The target is an XRE family transcriptional regulator from Bacillota.

Target sequence: MISYKPFQKLLIDRDIKKQELLKLTGISSATMAKLNTNEYVSLEVIDKICSVLNCQPGDLLEHIPEQNDR

Starting nanobody (numbered sequentially, not by an antibody scheme): QVQLVESGGGSVQAGGSLRLSCAASGSTLSFYSIGWFRQAPGKEREGVAALNLGDGSTYYANSVKGRFTVSLDNAKNTVYLQMNSLKPEDTALYYCAAASFNVRYLLQITSSGYWGQGTQVTVSA

Co-folded model of the target and the binder:
Amino acid sequence: MISYKPFQKLLIDRDIKKQELLKLTGISSATMAKLNTNEYVSLEVIDKICSVLNCQPGDLLEHIPEQNDR
Amino acid sequence: QVQLVESGGGSVQAGGSLRLSCAASGSTLSFYSIGWFRQAPGKEREGVAALNLGDGSTYYANSVKGRFTVSLDNAKNTVYLQMNSLKPEDTALYYCAAASFNVRYLLQITSSGYWGQGTQVTVSA
Repeated sequence: MISYKPFQKLLIDRDIKKQELLKLTGISSATMAKLNTNEYVSLEVIDKICSVLNCQPGDLLEHIPEQNDR
Repeated sequence: QVQLVESGGGSVQAGGSLRLSCAASGSTLSFYSIGWFRQAPGKEREGVAALNLGDGSTYYANSVKGRFTVSLDNAKNTVYLQMNSLKPEDTALYYCAAASFNVRYLLQITSSGYWGQGTQVTVSA
């Protein structure tokens, strides 16, 4: 699965207001809600955020490996 | 966390020059851009110029291109705004701000980031 915990931490650590980020990226509040709940978003969304924040996709997301119960 | 201290404001006659300083301190400064903003009485605050502390990239508002230059002293983590050919309409309270935004978007921020107290610039006709 994909986690956006790195994105949430980055906003807090760098004092980035979500409403300002939405305004500058043009991302909808519905898309922001998906990022808050670790739902999948398009790479276009990730690209818009990276453009505004001058960062890389790896700064915004991490892969959480599946755990097999065997 | 970032702290900013502006200095260098003052009074000058039209055609003159001033240099403003924005001294930054804090952790992980390379993630931040420094922007200069100004607000004249009865007007909205406007972005003037920006510089990224990590890569040195710059961006200027059209109203100041060719007259103002932003530069960085890495050793002091201080961003300078050199203002030449000053006009009475440049009279304003000048602020610096630090935010983790690309310089192309920094001048549009209104609420994010860390802000200085401001330094007054007055240009007489």

All structures and effects described here are model predictions, and none has been measured in the laboratory.

The first design swaps N102I and Y105V in the binder's CDR3 and is predicted to bind much more weakly, with no reliable pose. In the starting parent, N102 forms a backbone hydrogen bond with target V52, and Y105 lies against the same residue. Valine may be too short to replace the ring, or branching at 102 may disturb the backbone pairing.

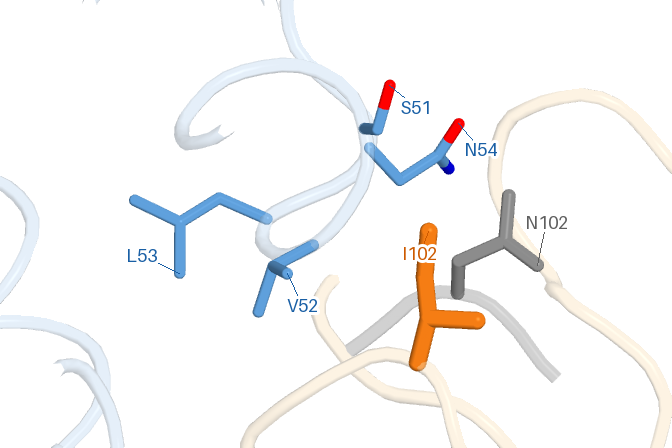
N102I beside target S51, V52, L53 and N54, with the old side chain gray, the new one orange and target residues blue. Dashes in these pictures mark polar contacts in a single prediction; the description keeps to bonds found in a majority of the models.

With T110E and Y114F in CDR3, the modelled interface improves. F114 touches target R14 as well as D15, whereas tyrosine touched only D15. E110 keeps its backbone hydrogen bond to target E20 but loses threonine's side-chain bond and brings two negative charges together. That looks unfavorable, so the gain plausibly comes from F114, although neither swap is tried alone. Both enter the parent.

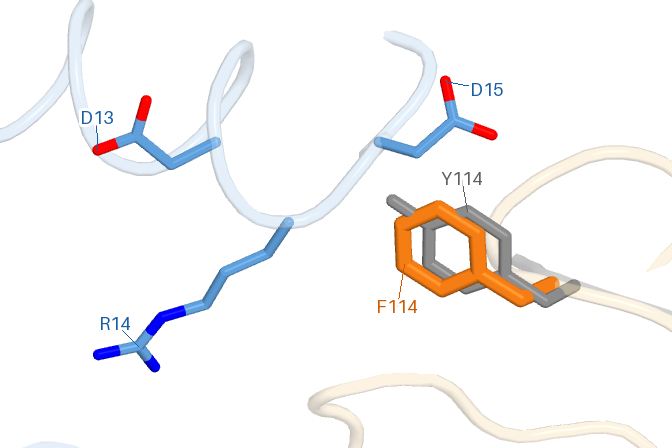
Y114F beside target D13, R14 and D15.

The design carrying N102R, I109V and F114H is a better predicted binder. R102 retains the backbone bond to target V52, rests against S51 and hydrogen-bonds to the backbone of C50, L53 and C55. Arginine's long, donor-rich side chain suits the carbonyls exposed where a helix ends, as the target's does here. V109 sits against target E20, which isoleucine only grazed, while H114 gives up most of the phenylalanine's contact.

Elsewhere, binder F31 and N52 gain hydrogen bonds to target N54 and S100 gains one to R14, while Y105 loses contact with target L24. R102 is the likeliest contributor, but the swaps are not separated. All three are carried forward as the new parent.

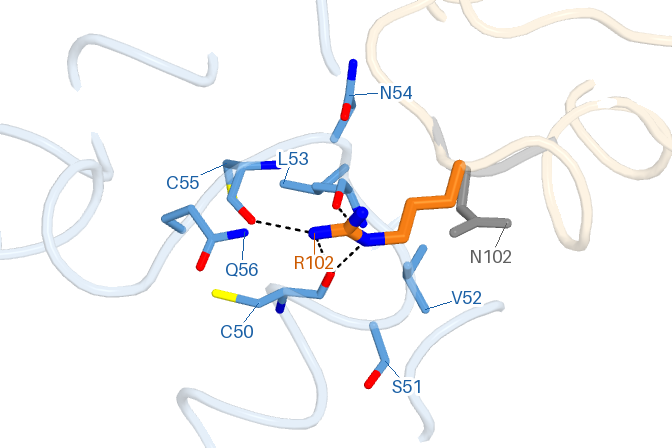
N102R with target residues C50 through Q56.

For F31K in CDR1 together with V109H, the predicted effect is strongly negative, and the binder has no dependable placement. The parent's F31 lies against target R14, and V109 against E20. Lysine removes a flat surface suited to arginine, and histidine may crowd a spot that valine fits.

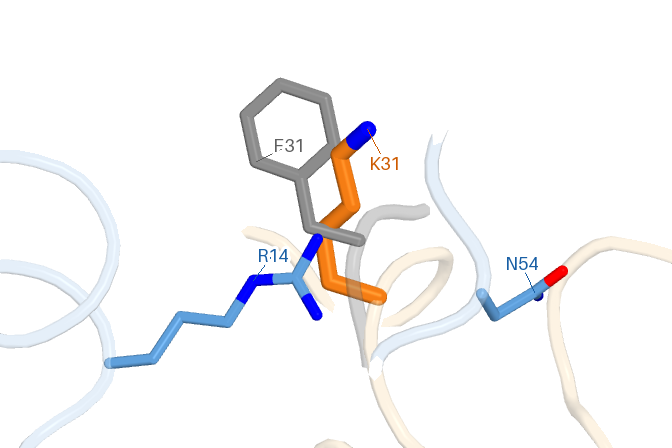
F31K near target R14 and N54.

Combining S100D, S111W and S112R makes the modelled interface deteriorate sharply, leaving the pose uncertain. Binder S100 hydrogen-bonds to target R14 and N54; S111 and S112 both bond to target E20 through their backbones, and the S112 hydroxyl reaches E20 and the K17 backbone. The new charges look complementary to R14 and E20, but larger side chains probably disrupt this close-range network.

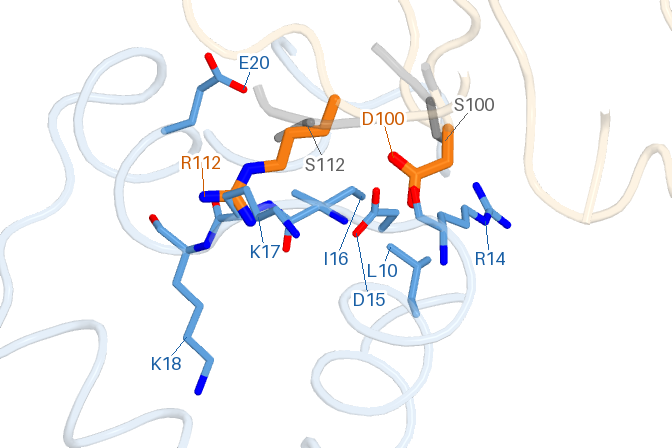
S100D and S112R laid onto the parent's pose, near target R14, K17 and E20.

F101L paired with S112R gives a far poorer predicted binder that cannot be positioned with confidence. F101 covers a hydrophobic patch of target I16, L24, V52 and L53. Leucine is also nonpolar but may cover less of it, and the S112 hydroxyl is again missing, so either swap could be responsible.

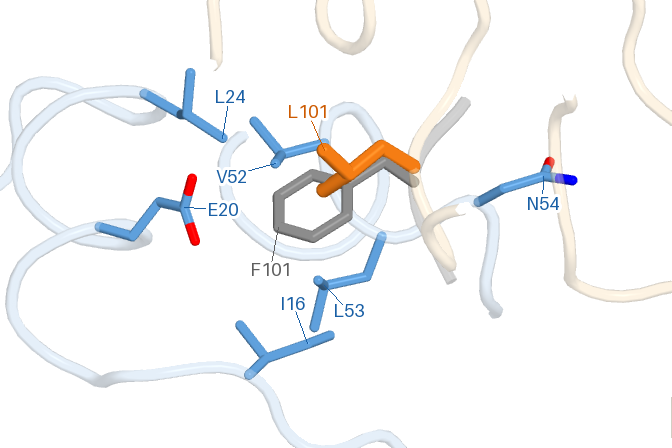
F101L among target I16, L24, V52 and L53.

The next design takes N52T in CDR2, R102E and V109A, and is predicted to bind far more weakly, without a settled pose. Glutamate cannot donate the bonds that R102 makes to the target's backbone carbonyls. Threonine may not reach target N54 as binder N52 does, and alanine offers less surface to target E20.

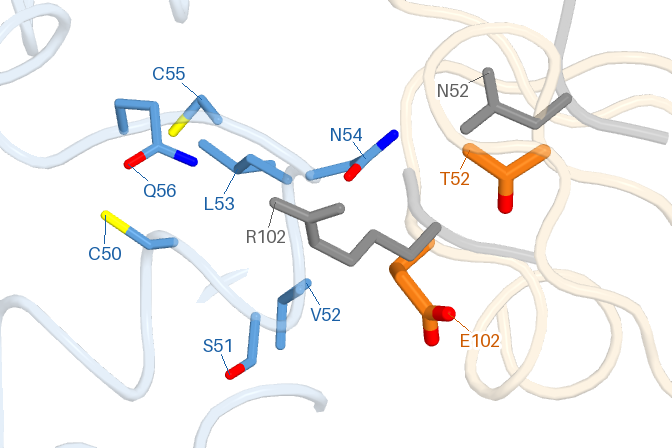
R102E and N52T with target residues C50 through Q56.

Swapping in F31W and S111K has a large negative predicted effect, and no credible complex emerges. Tryptophan preserves an aromatic face for target R14, though a bulkier one. S111 bonds to target E20 through its backbone, which lysine could also do, so the parent's contacts do not readily explain this result.

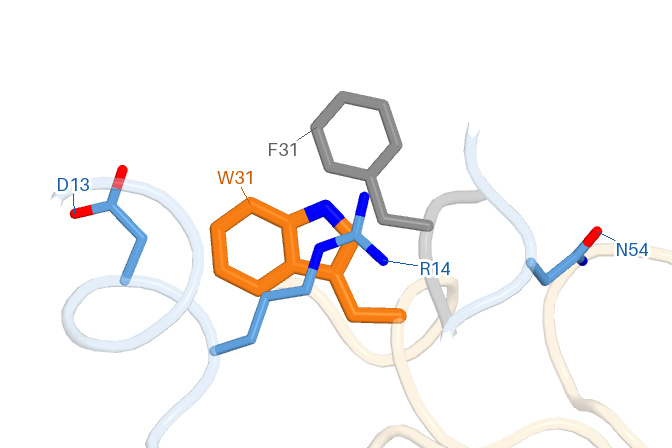
F31W near target D13, R14 and N54.

With F31L and G113P, the modelled interface deteriorates severely and the pose becomes unreliable. Binder G113 forms a backbone hydrogen bond with target D15. Proline lacks an amide hydrogen and restricts the backbone, which could break that pairing, while leucine removes the ring beside target R14.

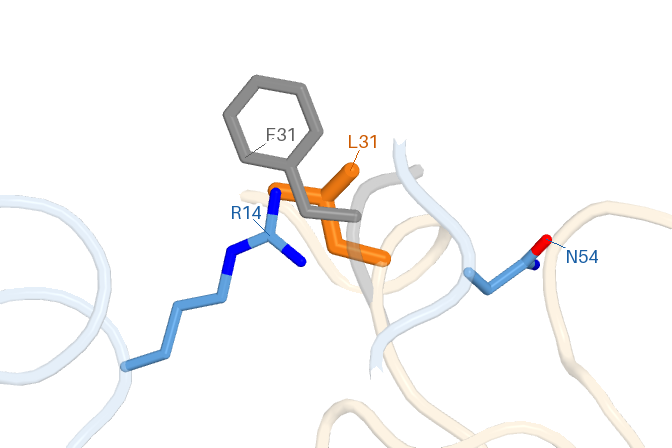
F31L near target R14 and N54.

Y32V in CDR1 plus S112T yields a much poorer predicted binder, whose placement is unresolved. Y32 only brushes target D13, R14 and N54, but might support the binder's own loops. Threonine keeps the hydroxyl that S112 presents to target K17 and E20, so its extra methyl may be hard to accommodate, though this swap is not isolated.

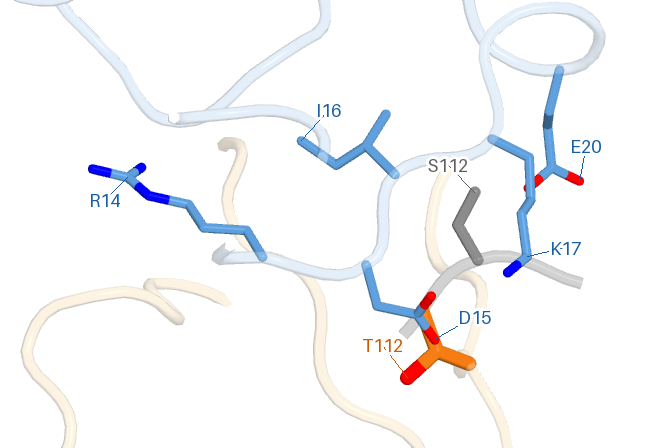
S112T laid onto the parent's pose, near target K17 and E20.

A design with F31R, R102N and V109L is predicted to bind much more weakly and lacks a trustworthy pose. Restoring asparagine at 102 removes the long side chain that reaches the backbone of target C50, L53 and C55. The other swaps put a positive charge by target R14 and more bulk by E20.

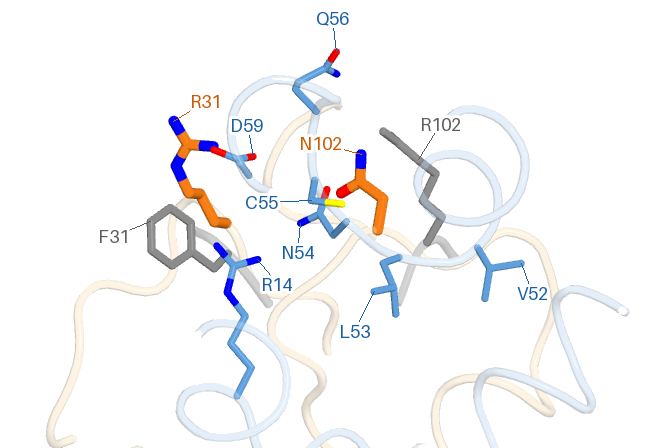
R102N and F31R laid onto the parent's pose, near target R14, V52, L53, N54 and C55.

For F31R and R102N alone, the predicted effect is also strongly negative, but a pose survives. R31 still touches target R14, now with like charges close together, and loses its backbone bond to N54. N102 keeps only the backbone bond to target V52, and binder N52 and S100 lose their bonds to target N54. These two swaps therefore suffice for a large drop, and V109L may have further unsettled the previous design.

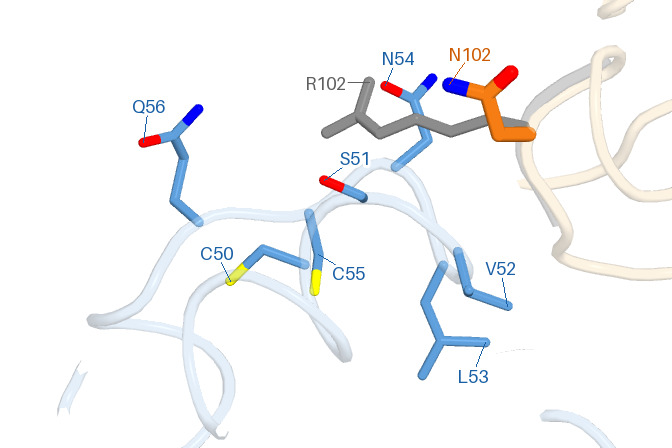
R102N with target residues C50 through Q56.

Introducing F31N, R104I and S112K makes a far poorer predicted binder with no well-defined pose. Binder R104 has no consistent target contact, so any effect there is probably indirect. The more evident losses are the ring against target R14 and the small hydroxyl bridging target K17 and E20.

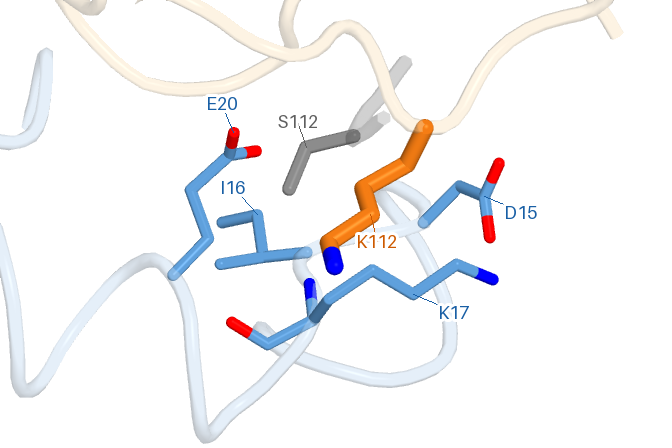
S112K laid onto the parent's pose, near target K17 and E20.

When R102K accompanies S112G, the modelled interface deteriorates greatly and the binder's position is in doubt. Lysine keeps the charge, but its single amine may not span the target carbonyls that arginine reaches. Glycine adds no bulk yet removes the hydroxyl that bonds to target K17 and E20, suggesting that smallness alone may not suffice at 112.

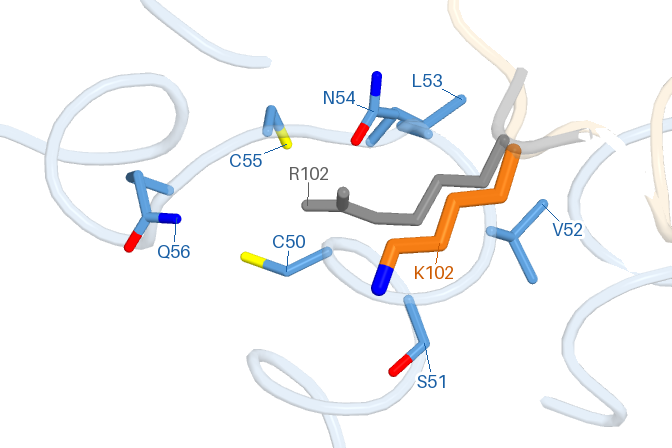
R102K with target residues C50 through Q56.

The combination of F31W, S100E and G113K is predicted to bind far more weakly, with no convincing pose. Glutamate could in principle pair with target R14, but may be too long for the space S100 occupies between R14 and N54. Lysine may hinder the backbone shape that lets G113 pair with target D15, and tryptophan again enlarges position 31.

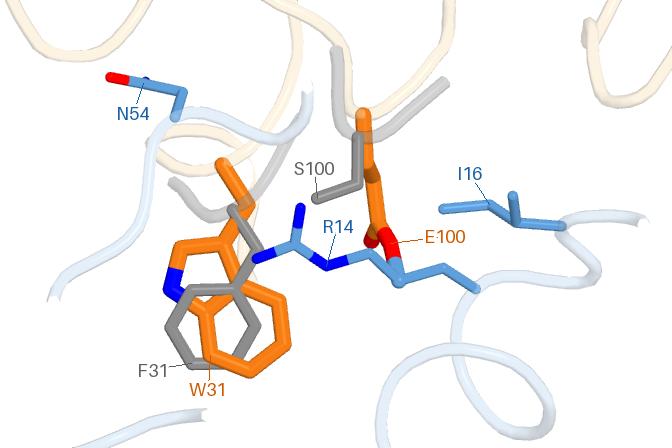
S100E and F31W near target R14, I16 and N54.

R102T with Y105R has a strongly negative predicted effect and leaves the complex poorly determined. Threonine is likely too short to reproduce the R102 bonds to the target backbone. Arginine at 105 is unlikely to compensate, as it replaces a ring resting on target S51 and V52 with a flexible, charged chain.

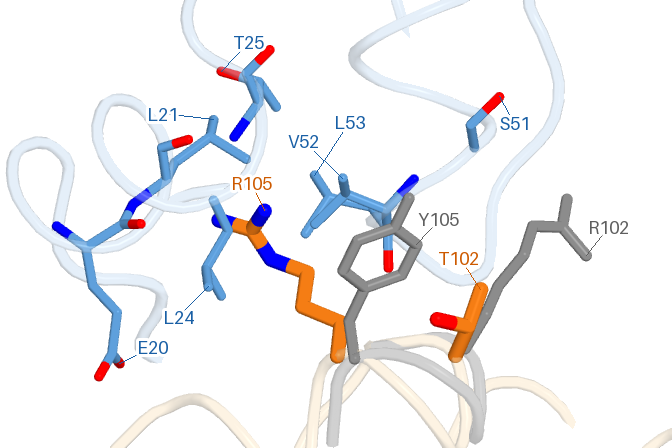
R102T and Y105R laid onto the parent's pose, near target L24, S51, V52 and L53.

The design bearing F31E and N52L is a much poorer predicted binder, again without a secure pose. Leucine cannot make the hydrogen bond from binder N52 to target N54. Glutamate offers target R14 an opposite charge, but like the neutral and positive replacements at 31 it brings no evident benefit, hinting that phenylalanine's shape matters more than charge.

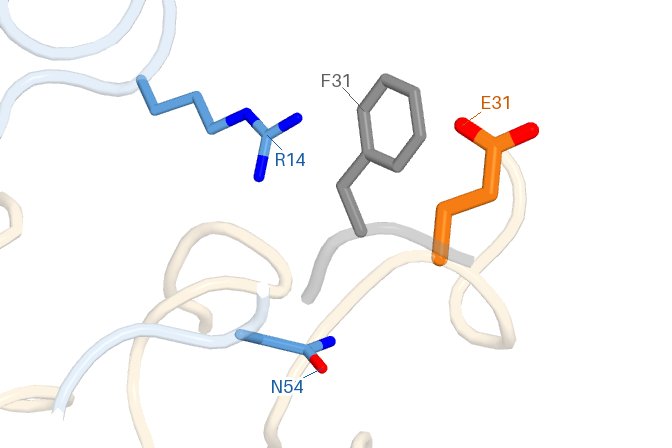
F31E laid onto the parent's pose, near target R14 and N54.

With S30G in CDR1 and F101V, the modelled interface deteriorates substantially, although a pose remains. V101 touches only target V52, abandoning I16, L24 and L53. Binder N52 and S100 lose bonds to target N54, and R102 trades its bond to the target C50 backbone for one to S51. Since S30 merely skimmed target N54, the underfilled hydrophobic patch is the more probable cause.

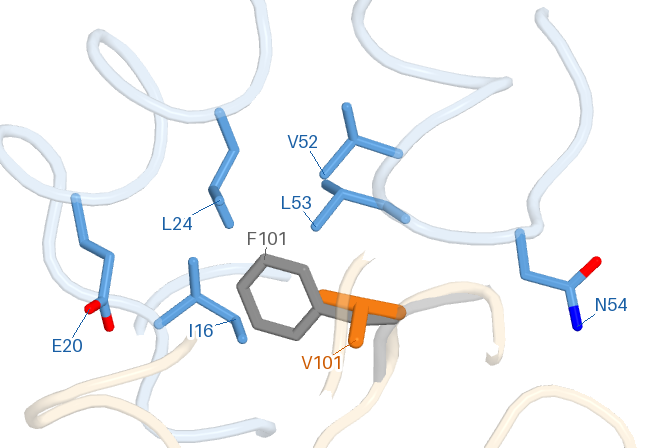
F101V among target I16, L24, V52 and L53.

The best design overall is the third, which carries N102R, I109V, T110E and Y114H relative to the start. It is predicted to bind more tightly than the starting nanobody, with a confidently modelled interface.

Final sequence: QVQLVESGGGSVQAGGSLRLSCAASGSTLSFYSIGWFRQAPGKEREGVAALNLGDGSTYYANSVKGRFTVSLDNAKNTVYLQMNSLKPEDTALYYCAAASFRVRYLLQVESSGHWGQGTQVTVSA

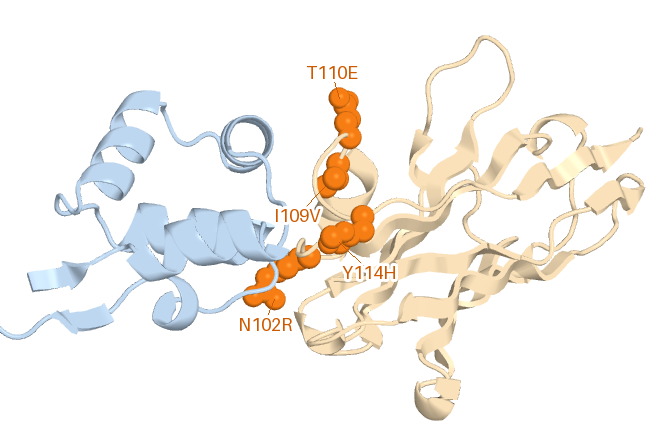
The final complex, with the target pale blue, the binder pale orange and side chains that differ from the start as orange spheres.

For this target, the predictions favor an interface carried mainly by CDR3. Binder position 101 calls for a large aromatic side chain across target I16, L24, V52 and L53, and 102 for an arginine bonding to the backbone of target C50, L53 and C55. Binder residues 110–112 offer backbone hydrogen bonds to target E20, supported by serine at 112, while glycine at 113 pairs with target D15. Binder F31 and S100 engage target R14 and, together with binder N52, hold target N54. Tyrosine at 105 and a compact valine at 109 complete the fit.

The predictions disfavor shrinking 101, replacing the arginine at 102 or the ring at 31, and adding large or charged side chains at 100 and 111–113, even where the charges look complementary. Positions 110 and 114 appear more tolerant. Because every design changes several residues at once, these preferences for individual positions remain inferences.